Sequence edits in a minibinder against a gp53-like domain

The binder covered a largely hydrophobic β-sheet face and the adjoining loops of its target, a gp53-like domain-containing protein from Parasutterella excrementihominis. It had 93 residues, arranged as three helices followed by a strand. All structures were computed and the effect of each edit was inferred from them, so nothing here was measured.

Target sequence: MWFFITRDNSTGFTIQWGTGVNFSSSTIYITLPRTFTAFRSVVAVPGNTHGYGGIRANINSNSNIRMYSNSTSDGENTSWVALGFT

Starting binder: SKEILKKLMEKILEISQAKNAKEFREKLESAKKLAEKAEKEIKKLGDSDEDAKEQLSSQKGLLDAMSEMLAEIEKNGSDFNFEENFPFDESSN

Each candidate was made from, and compared with, the best design so far, called the template. Residues belong to the binder unless marked as the target's.

1. The first candidate carried S16A and S48K. S16, in helix 1, lay against target W17, while loop residue S48 had no lasting contact. Modeling suggested that the binder gained affinity, and both edits were kept. A16 touched target I15 and W17, and its backbone hydrogen-bonded to target T6; K48 remained free. A small nonpolar residue probably suited this patch, although the edits were not separated.

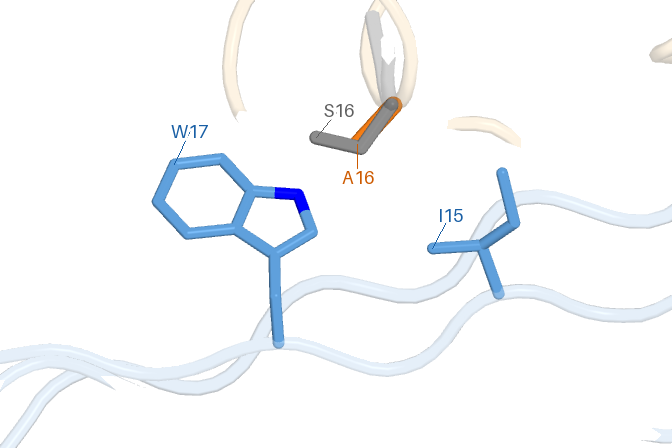
S16A beside target I15 and W17, with the old side chain gray, the new one orange and target residues blue. Here and below, any dashes link polar atoms that lie close in one sampled model; the text follows the consensus of the predictions, so the two can differ.

2. Q59H and I73Y in helix 3 accompanied E90M in the tail. Q59 grazed target V43 and V45, I73 rested on target F13, and E90 brushed target M1. Predicted binding was much weaker, and the template stood. H59 met target V43, M90 engaged target M1 and F3, and Y73 moved to target D8. F24 also left target F13, so uncovering that ring may have been costly.

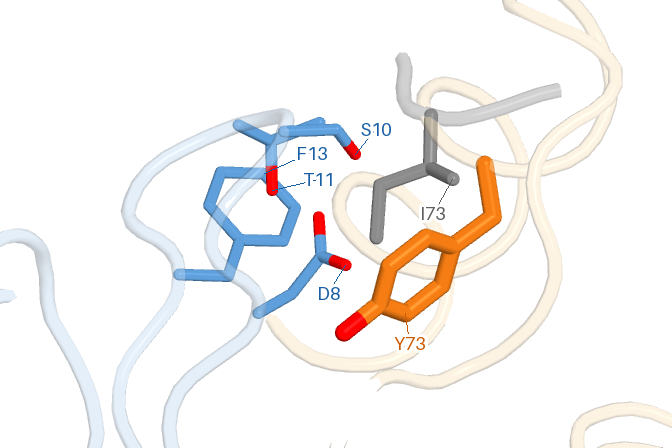
I73Y with target D8, S10, T11 and F13.

3. K6Q was paired with N85I. K6, in helix 1, hydrogen-bonded to the target G47 backbone; strand residue N85 had no stable partner. The computed effect on binding was an improvement, and this became the template. Q6 bonded to the backbone of target P46 and G47. I85 paired backbones with target F3 and nestled against target F3, I5 and P33, plausibly anchoring the strand through hydrophobic burial.

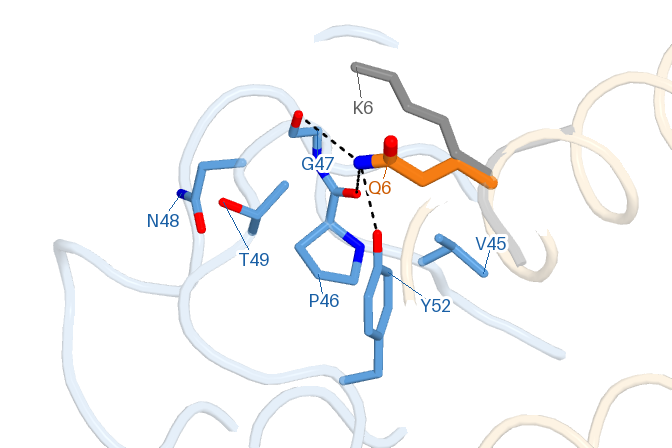
K6Q with target P46, G47, N48 and T49.

4. E54D and Q55N in helix 3 came with S91F in the tail. E54 skimmed target R56, S91 was free, and Q55 hydrogen-bonded to the target A44 backbone while touching target V45 and Y52. Predicted affinity improved, and all three edits were carried forward. N55 kept the backbone bond and added a hydrogen bond to target Y52, whereas D54 and F91 made no lasting contact. The shorter amide may have fitted better, but it was not tested alone.

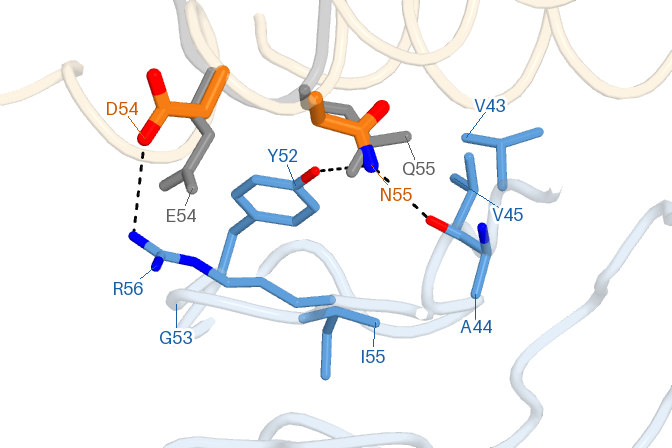
Q55N and E54D with target A44, Y52 and R56.

5. This candidate carried M9V and E72T. M9, in helix 1, spanned target V43, A44, V45, S79 and V81; E72, in helix 3, met target T11. The pair was judged a large loss for predicted binding and was dropped. V9 reached only target V45, and T72 scarcely met target T11. Valine probably lacked the length to bridge neighboring target strands.

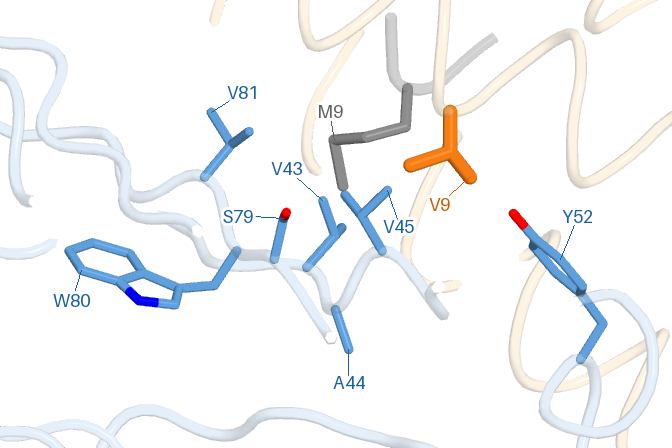
M9V with target V43, A44, V45, S79 and V81.

6. L13Q, N55Y and G77L were made together. L13, in helix 1, lay on target W17 and V81, N55 hydrogen-bonded to target A44 and Y52, and the loop backbone at G77 bonded to target S10. Modeling suggested that the binder lost much affinity, and the template was retained. The pose shifted: Q13 bonded to the backbone of target G18 and W80, Y55 lost the asparagine's bonds, and L77 met target D8 and F13. Polarity at 13 or bulk at 55 may have disturbed the fit.

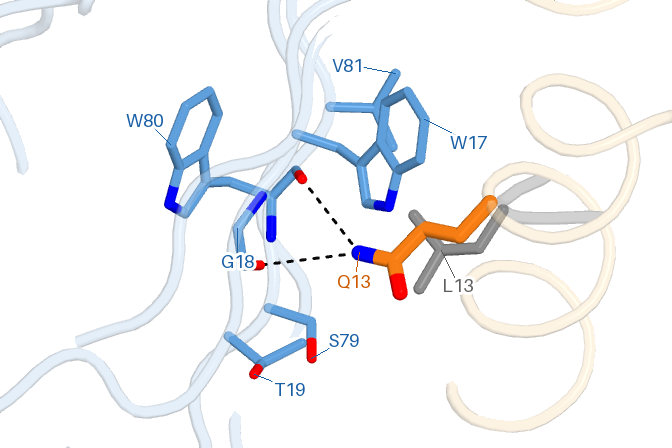
L13Q with target W17, G18, W80 and V81.

7. L62E was combined with E83Q. L62, in helix 3, sat among target S41, V42, V43, V81 and L83. Strand residue E83 paired backbones with target I5 and formed a salt bridge with target R34. Binding was predicted to be far weaker, and neither edit was kept. In an altered pose, E62 hydrogen-bonded to target S41 and V42, and Q83 paired with target R7. Charge on a hydrophobic patch and the missing salt bridge were both plausible costs.

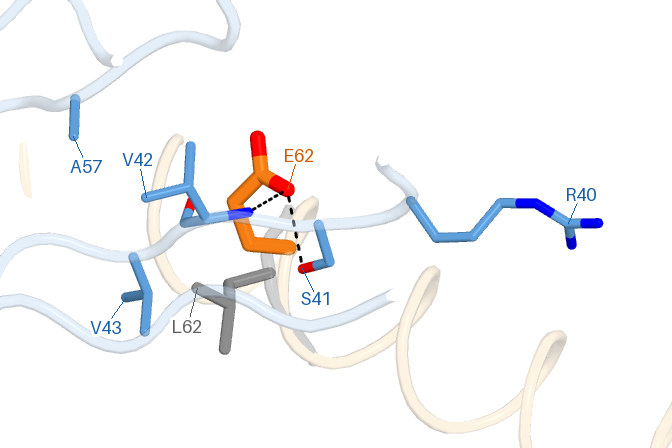
L62E near target S41, V42 and V43, with the old binder superimposed on the new pose.

8. L13S and Q17S in helix 1 accompanied D51Y in helix 3. L13 touched target W17 and V81, Q17 target W17, and D51 target Y52 and G54. The modeled effect was a reduction in binding, leaving the template unchanged. Y51 reached target P46, G54, I55 and R56, but both serines only brushed target W17. The tyrosine's contacts apparently did not offset looser packing along helix 1.

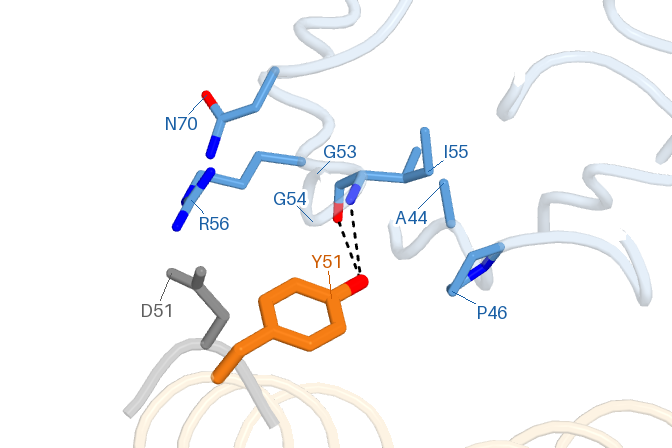
D51Y with target P46, G54, I55 and R56.

9. This candidate combined A16V with M66I and M69I in helix 3. A16 contacted target I15 and W17, M66 target L83, and M69 target F13 and F85. Computed affinity declined sharply, and the edits were discarded. The binder shifted, with V16 adding target T6, I66 losing contact and I69 keeping its aromatic partners. β-branched side chains, which helices accommodate less readily, may have fitted poorly.

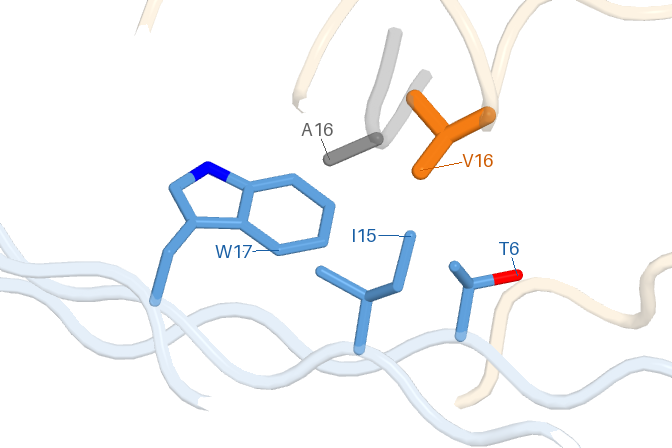
A16V with target T6, I15 and W17.

10. L13I came with N81Q and F86Y. L13 rested on target W17 and V81, strand residue N81 paired backbones with target R7, and loop residue F86 touched target W2. The set was judged a gain for predicted binding and became the template. I13 kept target W17, Y86 kept target W2, and A65 reached target L83. Q81 added a hydrogen bond to target N9 as D79 lost one, so the contacts did not clearly explain the gain.

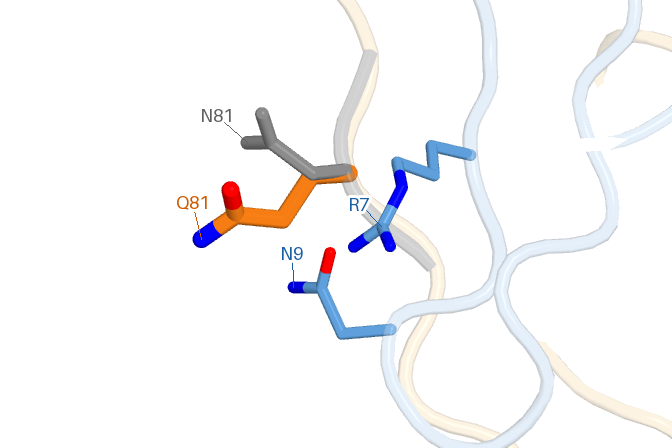
N81Q with target R7 and N9.

11. E83N was paired with P87V. E83 held the target I5 backbone and target R34, while loop residue P87 lay against target M1 and F3. Modeling suggested a loss of affinity, and the template stood. N83 only skimmed target R7 and N9, V87 met target W2, and D79 lost its backbone bonds to target D8 and N9. The strand pairing had probably loosened.

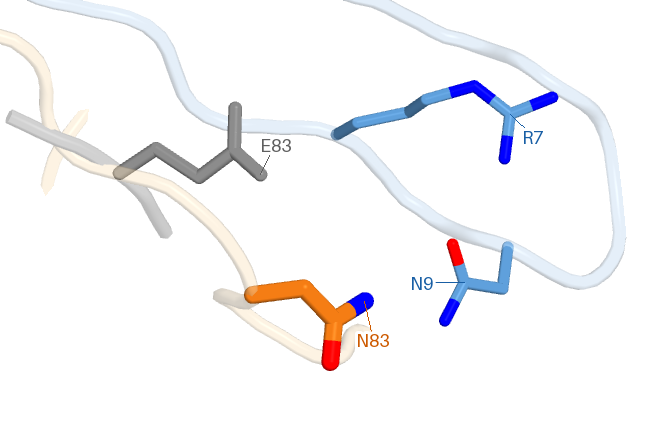
E83N near target R7 and N9, with the old binder overlaid on the new pose.

12. F24M, N55H and E84R were made together. F24, in helix 2, touched target F13, N55 bonded to the target A44 backbone, and strand residue E84 met target F4. Predicted binding was weaker, and none was adopted. All three contacts persisted, and H55 added a bond to the target I55 backbone, leaving the decline unexplained.

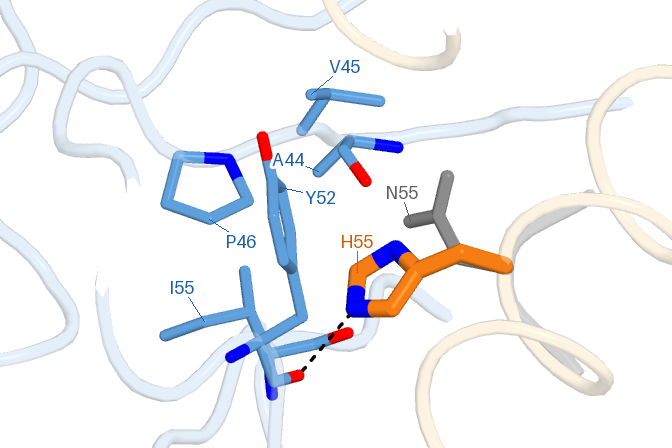
N55H with target A44, Y52 and I55.

13. I12F accompanied Q59V. I12, in helix 1, rested on target V81, and Q59 on target V43 and V45. The computed effect was a large reduction in binding, and the template was retained. F12 moved to target V43, V59 nearly lost contact, and N55 lost its bond to target A44. A larger ring and a shortened side chain may together have upset how the helices sat on the sheet.

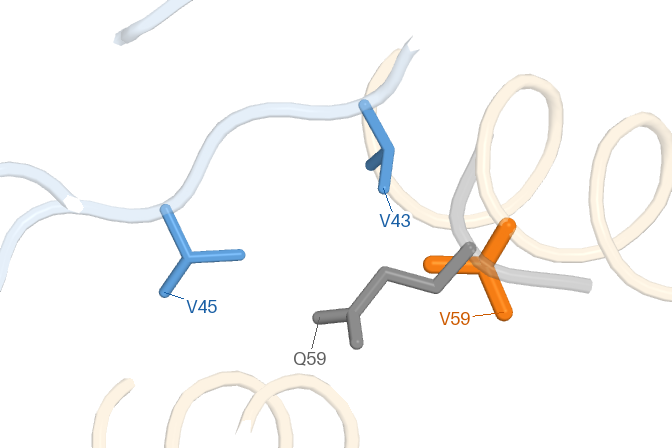
Q59V with target V43 and V45.

14. K2D and L5A in helix 1 came with Y86M. K2 lay against target Y52, L5 grazed target V45, and Y86 touched target W2. Predicted affinity declined, and the edits were dropped. D2 met target P46, A5 target V45 and M86 target W2, while Q6 lost its bond to target G47. A looser hold on that loop may have contributed.

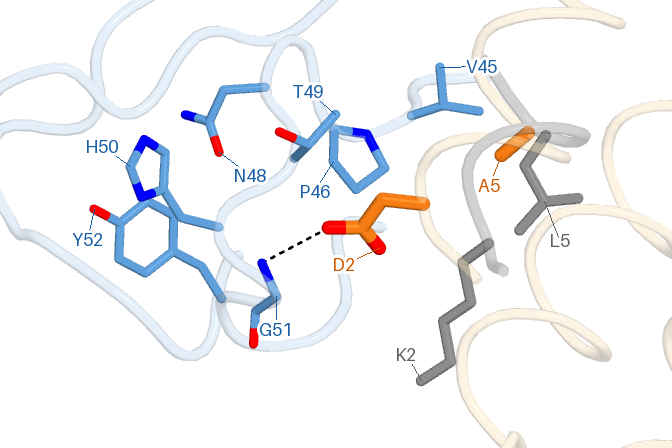
K2D and L5A with target V45, P46 and Y52.

15. E3Q, L5D and Q6V all lay in helix 1. E3 brushed target T49, L5 skimmed target V45, and Q6 hydrogen-bonded to the backbone of target P46, G47 and N48. The set was judged a loss for predicted binding and was not kept. Q3 grazed target N48, D5 sat against hydrophobic target V45, and V6 made only glancing contact. Valine's side chain cannot hydrogen-bond, which probably mattered.

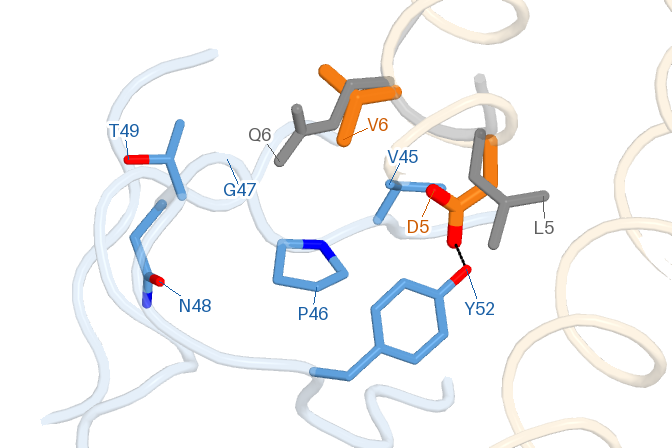
Q6V and L5D with target V45, P46, G47 and N48.

16. This candidate carried G61N, M69Y and E83I. G61, in helix 3, grazed target S41, M69 touched target F13 and F85, and E83 engaged target I5 and R34. Modeling suggested that the binder lost affinity, so the template stood. N61 gained nothing, Y69 lost target F85, and I83 kept the backbone pairing without the salt bridge. Either loss could have contributed.

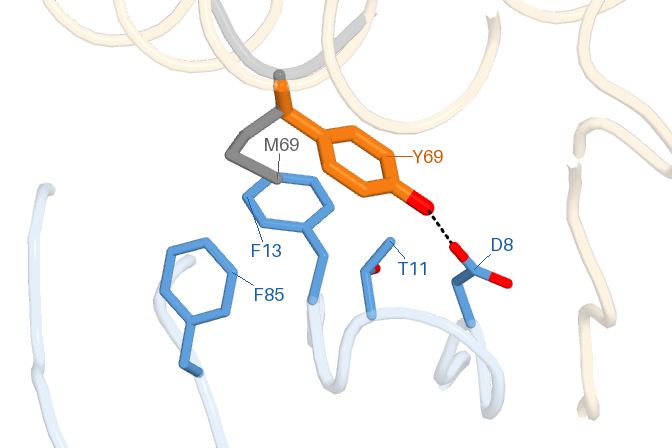
M69Y with target D8, T11, F13 and F85.

17. Q6H, A65W and F82W were combined. Q6 bonded to target P46, G47 and N48, A65 in helix 3 touched target L83, and strand residue F82 lay against target F4 and W17. Binding was predicted to be weaker, and the edits were discarded. H6 kept only the bond to target P46, W65 added target R40, and both W82 and A16 lost target W17. The larger rings may have hindered close packing.

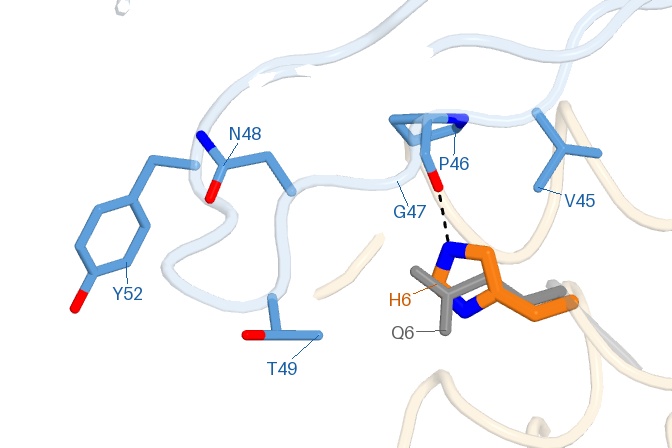
Q6H with target V45, P46, G47 and N48.

18. Q59H was paired with Q81R. Q59 rested on target V43 and V45, while Q81 paired backbones with target R7 and hydrogen-bonded to target N9. The modeled effect was a reduction in binding, leaving the template unchanged. H59 kept only target V43, and R81 lost those hydrogen bonds, suggesting a less secure strand.

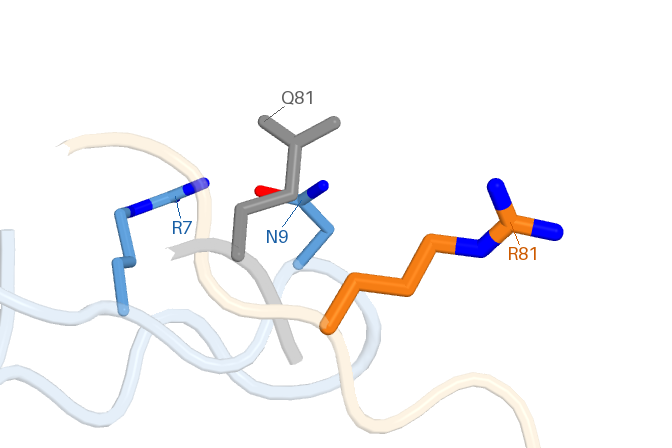
Q81R near target R7 and N9, with the old binder superimposed on the new pose.

19. G61N accompanied I85L. G61 brushed target S41, while I85 paired backbones with target F3 and touched target I5 and P33. Predicted affinity held about steady, and the template was retained. N61 and L85 reproduced the old contacts, suggesting that both substitutions were tolerated.

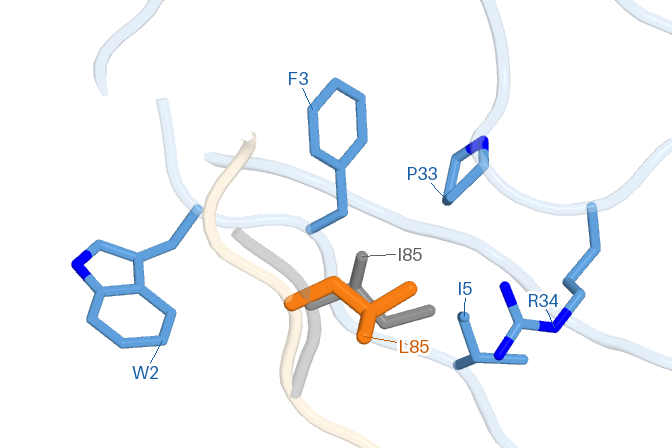
I85L with target F3, I5 and P33.

The best design was candidate 10, which was predicted to bind far better than the starting binder. It carried K6Q, L13I, S16A, S48K, E54D, Q55N, N81Q, N85I, F86Y and S91F.

Final binder: SKEILQKLMEKIIEIAQAKNAKEFREKLESAKKLAEKAEKEIKKLGDKDEDAKDNLSSQKGLLDAMSEMLAEIEKNGSDFQFEEIYPFDEFSN

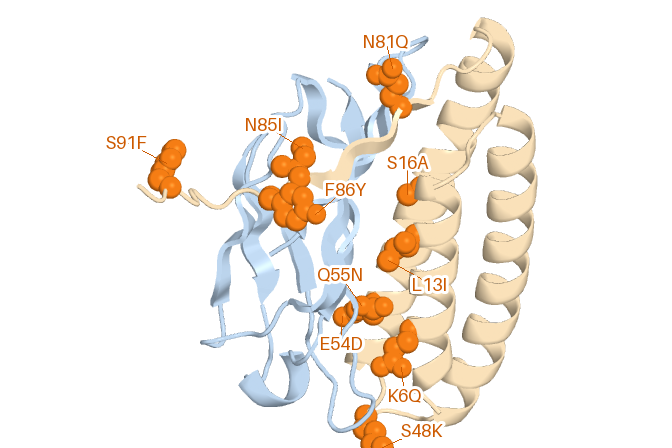
The final complex, with the target pale blue, the binder pale orange and side chains that differ from the start as orange spheres.

Because edits came in groups, preferences at single positions remained inferences. Across the sheet, the predictions favored nonpolar side chains of matched size: a long methionine at 9 and leucine at 62 over target V43 and V81, aliphatic residues at 12 and 13, and a small alanine at 16 against target I15 and W17. They also favored keeping F24, M69 and I73 around target F13, M66 on target L83, and F82 against target F4 and W17.

At the margins, the predictions favored amides that hydrogen-bonded to the target backbone, namely glutamine at 6 and asparagine at 55. They preferred a strand paired along target F3, I5 and R7, with glutamine at 81, glutamate at 83 facing target R34, and isoleucine or leucine at 85. They disfavored candidates that put polar or charged residues at 13 or 62, shortened 9 or 59, enlarged 12, 16, 55 or 73, or removed the acid at 83.